Q: The target is a cyclin from Paramecium, with this sequence: MQPINQLLLTIAKILEEILQETDPLSLQQASPFHTQRTPSISIENYIQRIAKYAHCNSVCFVFALIYLDKIQEMHQNVVLNSNCIHRFMIVSIMVAIKYYDDEYYKNEYYAKVGGLSLKEINQLEKEFLNMLNYELFIQKEVFEVYEERLKQYEVIEI

The starting binder is a nanobody, with this sequence: EVQLLESGGGEVQPGGSLRLSCAASGFTLSRKDMSWYRQAPGKQREWVSTITFGGDTEYAESVKGRFTISRDNAKNTLYLQMSSLRAEDTAVYYCATSWRFASLKGNPSSYNYWGQGTLVTVKP

Predicted starting complex, target first:
């Protein structure tokens, strides 16, 4: 596993590259995660804020990335863009923490970290789980693929 | 704007060879997993081969040993070298990529960008 700061930077760069491809697409709002306005906080600063306050195992960030890919594969009309990525990030990380970590906070805490109301994060959590058909288990083989690709991505960026 | 343009298809006799190209624009090909798919008339798209952005290659069992995927990063182009062609290789061949971080081989719903396809016909 990469050191946590490098992992967060790598994930942020990956998401930013994805958004460069998806933001120009003329898409209707496709989920409860999409908003009318792009948040002003950068992806990098947002993920760092989550990491600072969530106090979670670093593998949860890898699991979150896997969940986001899985959602887009299962739901072709859901496209990650600047209007939804922040809400997807906080919810995917929260769900990963609650499923894989020994201890975790109540949803109200994660709502504060993510800049959401408790009502909003509860609704988004329900929708997130429904999108995944409540299938949260990630096979070790799949996790290892993502770890290796994160390492390869870091090398290419040099 | 992301675009993929296949070329190099045509008619060939059994046992012959063809080289397919996929010119990419609007993104850096070496930063993505790139795949070839094919679709025979009346059938679903079938995964053929993937080259990962790290350069690892994988092949469907039906083409292993006969097809070689490669890329030229300076030309931003993906290739499929096909040899020992058979009648069952007749299909429209597509290159594909995704805005997802990792695209799963064998599942076409993992891919968001597709070329128009190039037809390969292996004569009986």
């Amino acid at each position: 596993m990469q050191p946590i700061n490098q992992l967060l930077l790598t994930i942020a760069k990956i998401l930013e590259e994805i958004l460069q491809e998806t933001d120009p697409l003329s898409l209707q709002q496709a989920s409860p995660f999409h908003t009318q306005r792009t948040p002003s906080i950068s992806i990098e600063n947002y993920i760092q804020r989550i990491a600072k306050y969530a106090h979670c195992n670093s593998v949860c960030f890898v699991f979150a990335l896997i969940y986001l890919d899985k959602i887009q594969e299962m739901h072709q009309n859901v496209v990650l863009n600047s209007n939804c990525i922040h809400r997807f990030m906080i919810v995917s990380i929260m769900v990963a923490i609650k499923y894989y970590d020994d201890e975790y906070y109540k949803n109200e805490y994660y709502a504060k970290v993510g800049g959401l109301s408790l009502k909003e994060i509860n609704q988004l959590e329900k929708e997130f789980l429904n999108m995944l058909n409540y299938e949260l288990f990630i096979q070790k083989e799949v996790f290892e693929v993502y770890e290796e690709r994160l390492k390869q991505y870091e090398v290419i960026e040099i | 704007e992301v675009q993929l343009l296949e070329s190099g298809g045509g008619e060939v006799q059994p046992g012959g060879s063809l080289r397919l190209s996929c010119a990419a624009s609007g993104f850096t090909l070496s930063r993505k997993d790139m795949s070839w798919y094919r679709q025979a008339p009346g059938k679903q798209r079938e995964w053929v081969s993937t080259i990962t952005f790290g350069g690892d290659t994988e092949y469907a069992e039906s083409v292993k040993g006969r097809f070689t995927i490669s890329r030229d990063n300076a030309k931003n182009t993906l290739y499929l070298q096909m040899s020992s062609l058979r009648a069952e290789d007749t299909a429209v061949y597509y290159c594909a990529t995704s805005w997802r971080f990792a695209s799963l081989k064998g599942n076409p719903s993992s891919y968001n960008y597709w070329g128009q396809g190039t037809l390969v016909t292996v004569k009986p």

How does it sit on the target?

A: All structures and binding outcomes here come from computation, and none is measured. Numbering runs sequentially along each chain, without an antibody scheme.

The binder's CDR3 loop lies across a largely helical surface. Its Phe101 nestles among target Ile14, Leu65, Tyr146, Arg149 and Leu150, while Trp99 covers a patch around target Thr22. The backbones of binder Phe101 and Ala102 hydrogen-bond to target Asp69. In CDR1, Arg31 forms salt bridges with target Glu17 and Glu157, Lys32 with target Glu21, and Asp33 with target Arg149. This design is the first reference, and any variant that improves on the reference replaces it.

Q: What does changing binder Trp99 to Tyr do?

A: Computed binding is about level, so the reference stays. The smaller ring still rests on target Thr22 and Val79 but gives up Ile18, Leu25 and a hydrogen bond to Gln72. Tryptophan's extra reach appears dispensable.

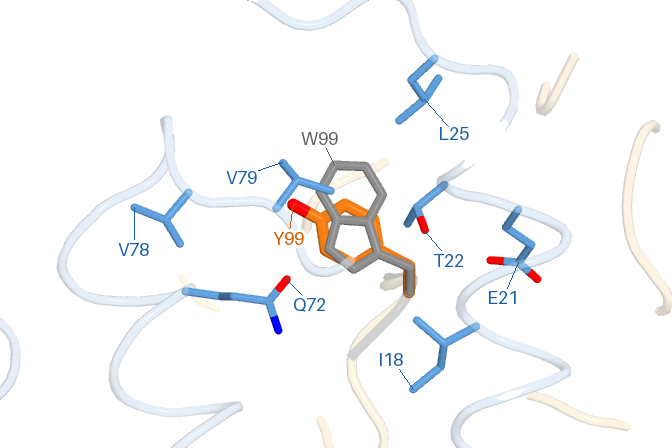
Trp99 to Tyr near target Thr22 and Val79, with the old side chain gray, the new one orange and target residues blue. Only one of the repeated predictions is pictured each time, with dashes for its possible hydrogen bonds; the text follows the consensus of the predictions, so the two can differ.

Q: And Trp99 to Tyr together with Arg100 to Leu?

A: The pair scores above the reference, and both substitutions carry forward. Leu100 lies against target Asp69, Gln72 and Glu73 as arginine does, without the hydrogen bond to the Gln72 backbone, and Tyr99 now reaches target Leu25. Since Tyr99 alone is neutral, leucine probably supplies the gain, at least alongside tyrosine. Despite its acidic neighbors, position 100 seems not to need a positive charge.

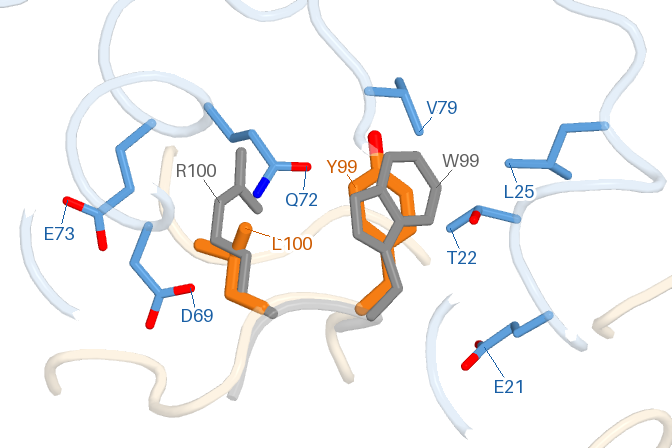
Trp99 to Tyr and Arg100 to Leu, with target Thr22, Asp69, Gln72 and Glu73.

Q: What about Phe53 to Leu, Gly54 to Gln, Asp56 to Ser and Asn112 to Leu?

A: Computed binding goes down sharply, and the variant has no reliable placement. In the reference, the binder's Gly54 backbone and Asp56 both hydrogen-bond to target Gln152. Disturbing that CDR2 arrangement may be costly, but no single substitution can be blamed.

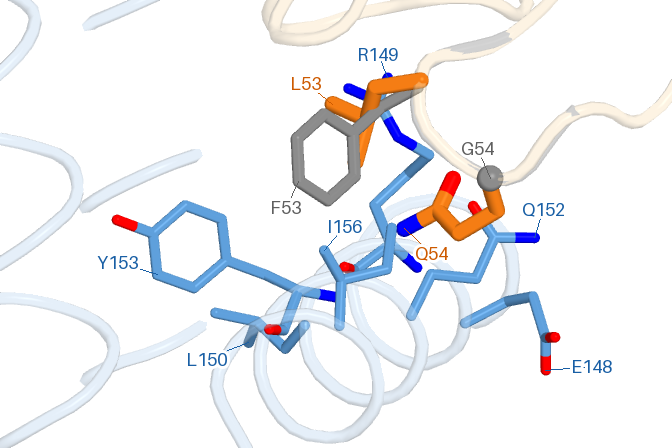
Phe53 to Leu and Gly54 to Gln, overlaid on the reference pose near target Gln152.

Q: How does Tyr113 to Arg fare?

A: It scores below the reference. Tyrosine grazes target Glu21 and Leu25, whereas arginine grazes only Leu25 and gains no salt bridge. Such faint contacts do little to explain the drop.

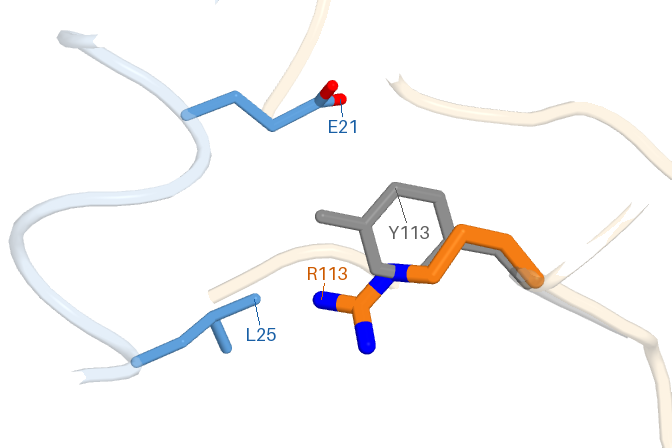
Tyr113 to Arg beside target Glu21 and Leu25.

Q: What happens with Phe53 to Leu alone?

A: It is computed to be favorable and joins the reference. Leucine keeps target Gln152, Tyr153 and Ile156 while releasing Arg149. Binder Asp33 now packs against that arginine, and binder Arg31 against target Glu17 and Ile156, so a smaller hydrophobic group may let its neighbors settle. The earlier loss with Leu53 therefore points to its companion substitutions or their combination.

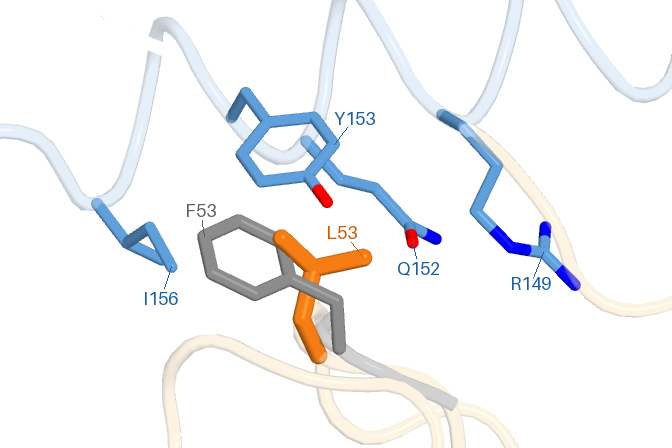
Phe53 to Leu among target Arg149, Gln152, Tyr153 and Ile156.

Q: What comes of Arg31 to Thr, Leu53 to Tyr, Leu100 to Phe and Ala102 to Ile?

A: The set is computed to be strongly unfavorable, with no dependable bound structure. Threonine cannot keep Arg31's salt bridge to target Glu17, and the other substitutions all add bulk at contact positions. Either effect could contribute.

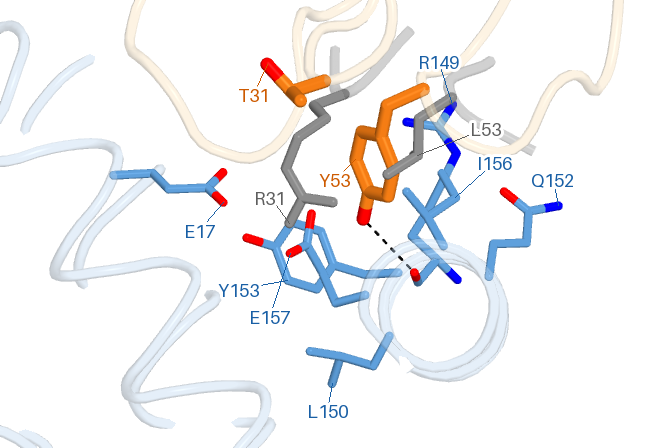
Leu53 to Tyr and Arg31 to Thr, with target Glu17, Tyr153 and Ile156.

Q: And Tyr99 to Asn, Leu100 to Met, Ala102 to Arg and Tyr113 to Leu?

A: This variant scores far below the reference, and its position on the target is uncertain. It removes the ring covering target Thr22, Leu25 and Val79, and puts a long, charged side chain where alanine meets target Tyr146. Both are plausible costs, though neither is isolated.

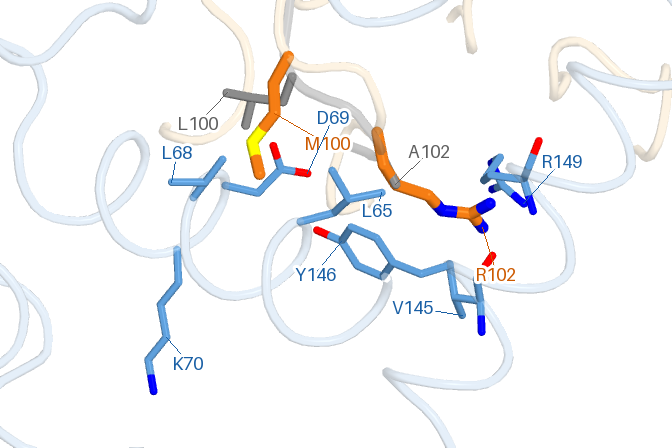
Leu100 to Met and Ala102 to Arg, overlaid on the reference pose near target Asp69 and Tyr146.

Q: What about Ala102 to Val, Leu104 to Arg, Lys105 to Pro and Asn112 to His?

A: Computed binding goes up, and this variant becomes the reference. Val102 keeps the backbone hydrogen bond to target Asp69 and extends its packing from target Tyr146 to include Arg149. Arg104 trades a glancing touch on target Val145 for a salt bridge with Glu73. Pro105, like the lysine, makes no lasting contact, and His112 only brushes target Gln72 and Gln76. Fuller packing and the new charge pair are likely contributors, but the credit belongs to the set.

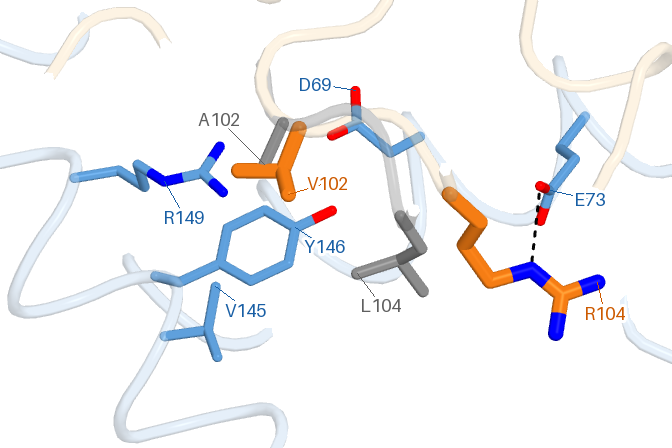
Ala102 to Val and Leu104 to Arg, with target Glu73, Tyr146 and Arg149.

Q: What does Leu100 to Asn do?

A: It scores about even with the reference, so leucine stays. Asparagine still lies against target Asp69 and hydrogen-bonds to its backbone and to target Gln72. These polar bonds may compensate for the packing that leucine provides.

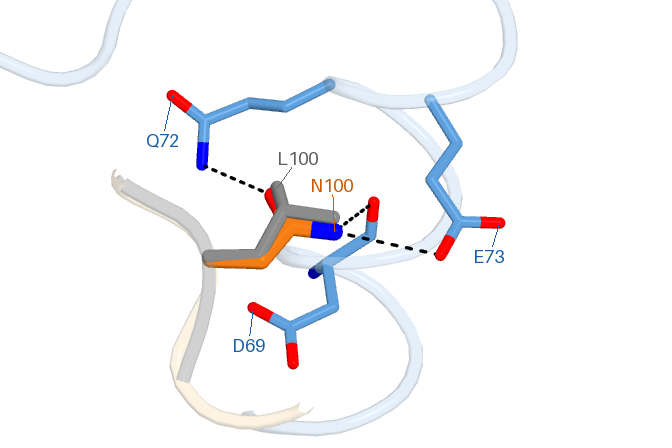
Leu100 to Asn beside target Asp69, Gln72 and Glu73.

Q: And Phe101 to Tyr?

A: The substitution is computed to be unfavorable. The ring keeps most of its neighbors, loses target Tyr153 and adds hydrogen bonds to the backbones of target Arg149 and Leu150. Burying a hydroxyl in this largely nonpolar pocket may cost more than those bonds return.

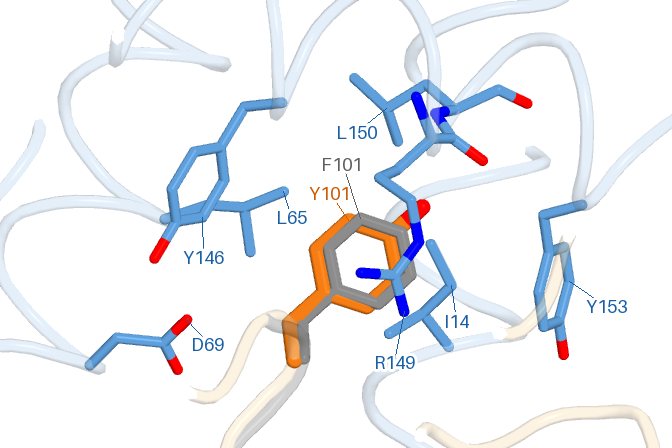
Phe101 to Tyr among target Ile14, Leu65, Arg149 and Leu150.

Q: How do Ser30 to Asp, Arg31 to Lys, Tyr111 to Leu and His112 to Gly fare?

A: Computed binding goes down steeply, and no trustworthy pose emerges. Of the replaced residues, only Arg31 makes substantial contact. Asp30 brings negative charge near the acidic target patch of Glu17 and Glu157, and Gly112 may loosen CDR3, but the cause remains unresolved.

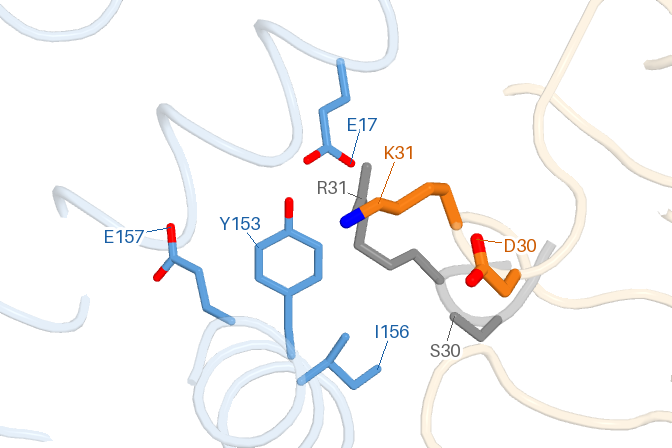
Arg31 to Lys and Ser30 to Asp, with target Glu17, Ile156 and Glu157.

Q: What of Tyr99 to Met, Ser109 to Asn, Ser110 to His and Tyr113 to Gln?

A: Together they score below the reference. Met99 keeps target Val79 but loses Thr22 and Gln72. Asn109 and His110 touch target Gln76 and Glu73, respectively, without the hydrogen bonds the serines make, and Gln113 stays peripheral. Thinner packing and lost polar bonds may both matter.

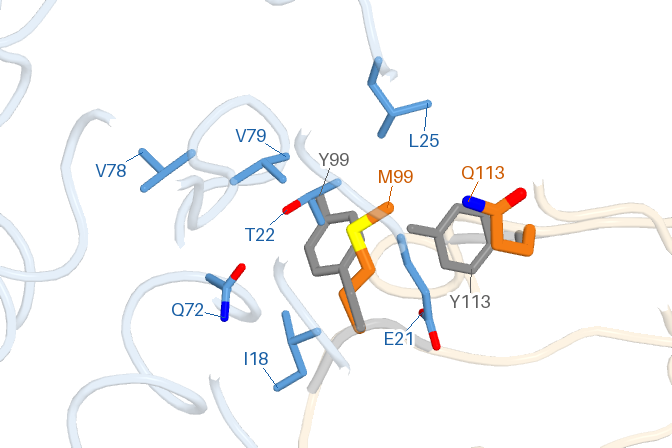
Tyr99 to Met and Tyr113 to Gln, with target Thr22, Leu25 and Val79.

Q: And Thr52 to Tyr, Tyr99 to Trp, Val102 to Pro and Arg104 to Leu?

A: This combination is computed to be very unfavorable. Proline has no backbone NH to donate to target Asp69, and it loses valine's packing, though it hydrogen-bonds to target Arg149. Leu104 forfeits the salt bridge to target Glu73, and Tyr52 only skims target Arg149, where threonine packs. Trp99 keeps tyrosine's contacts, making it a less likely cause.

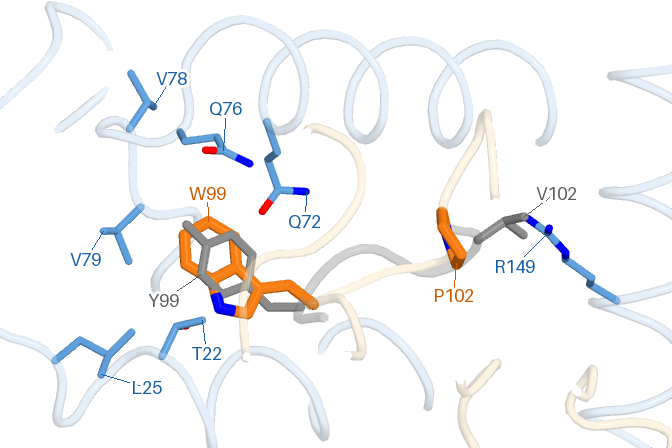
Tyr99 to Trp and Val102 to Pro, with target Thr22, Val79 and Arg149.

Q: What happens with Arg31 to Lys alone?

A: Computed binding is essentially unchanged, and arginine stays. Lysine loses target Tyr153 but preserves the salt bridges to Glu17 and Glu157, suggesting that either positive side chain serves. This substitution alone does not explain the steep fall of the earlier variant containing it.

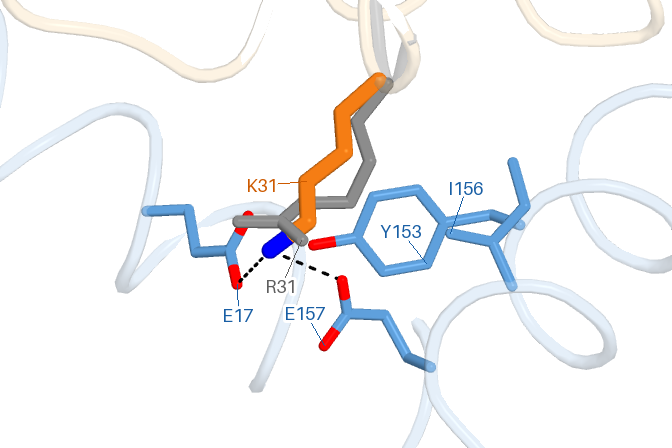
Arg31 to Lys near target Glu17, Tyr153 and Glu157.

Q: What about Leu53 to Lys, Val102 to Ala, Arg104 to Leu and Ser110 to Asp?

A: The variant scores far below the reference. Lys53 puts positive charge beside target Arg149, and Asp110 puts negative charge beside target Glu73, which also loses its salt bridge to binder position 104. Ala102 no longer reaches target Arg149. Repulsion plausibly adds to the cost of the lost contacts.

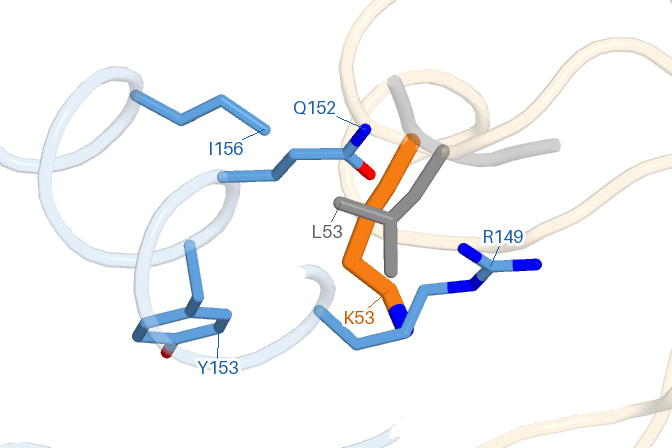
Leu53 to Lys beside target Arg149, Gln152 and Ile156.

Q: How does Phe101 to Val fare?

A: It is computed to be roughly neutral, so phenylalanine stays. Valine retains target Ile14 and Tyr146 and its backbone bond to Asp69, but no longer reaches Leu65, Leu150 or Tyr153. A new backbone hydrogen bond to target Arg149 and extra packing by binder Leu100 and Val102 may compensate.

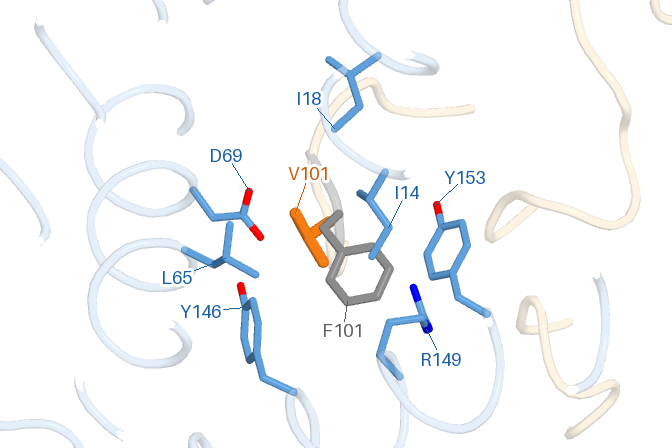
Phe101 to Val among target Ile14, Leu65, Asp69 and Tyr146.

Q: And Leu100 to Trp?

A: Computed binding goes down by a large margin. Tryptophan lies on target Gln72 and Glu73 and leaves Asp69. Binder Ser110 loses its hydrogen bond to target Glu73, and binder Phe27 its contact with target Glu21. The bulky ring probably fits poorly and displaces surrounding contacts.

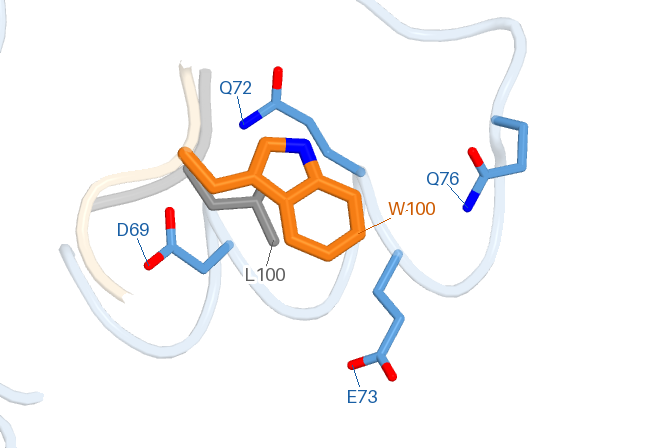
Leu100 to Trp beside target Asp69, Gln72 and Glu73.

Q: Which design comes out best overall?

A: The current reference, which scores far above the start and has a confidently predicted interface. It carries Phe53 to Leu, Trp99 to Tyr, Arg100 to Leu, Ala102 to Val, Leu104 to Arg, Lys105 to Pro and Asn112 to His.

Its sequence is: EVQLLESGGGEVQPGGSLRLSCAASGFTLSRKDMSWYRQAPGKQREWVSTITLGGDTEYAESVKGRFTISRDNAKNTLYLQMSSLRAEDTAVYYCATSYLFVSRPGNPSSYHYWGQGTLVTVKP

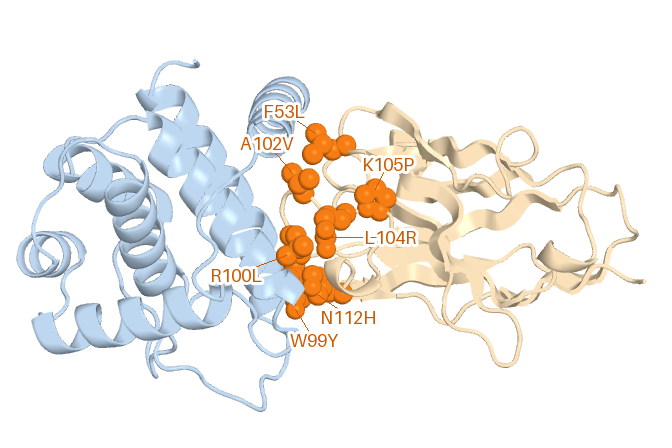
The final complex, with the target pale blue, the binder pale orange and side chains that differ from the start as orange spheres.

Q: So what does this target want from a binder?

A: The predictions favor an interface centered on binder positions 99 to 102, with backbone hydrogen bonds to target Asp69. That means an aromatic ring at 99, a medium-sized leucine or asparagine at 100, and nonpolar phenylalanine or valine at 101. Valine at 102 and arginine at 104 are supported only as part of a set. Around this core, the favored design has leucine at 53, positive charge at 31 facing the target's glutamates, and serine at 110 bonding to target Glu73.

The predictions argue against tryptophan at 100, tyrosine at 101 and arginine at 113. With less certainty, since these come in combinations, they also discourage proline at 102, positive charge beside target Arg149 and negative charge beside target Glu73.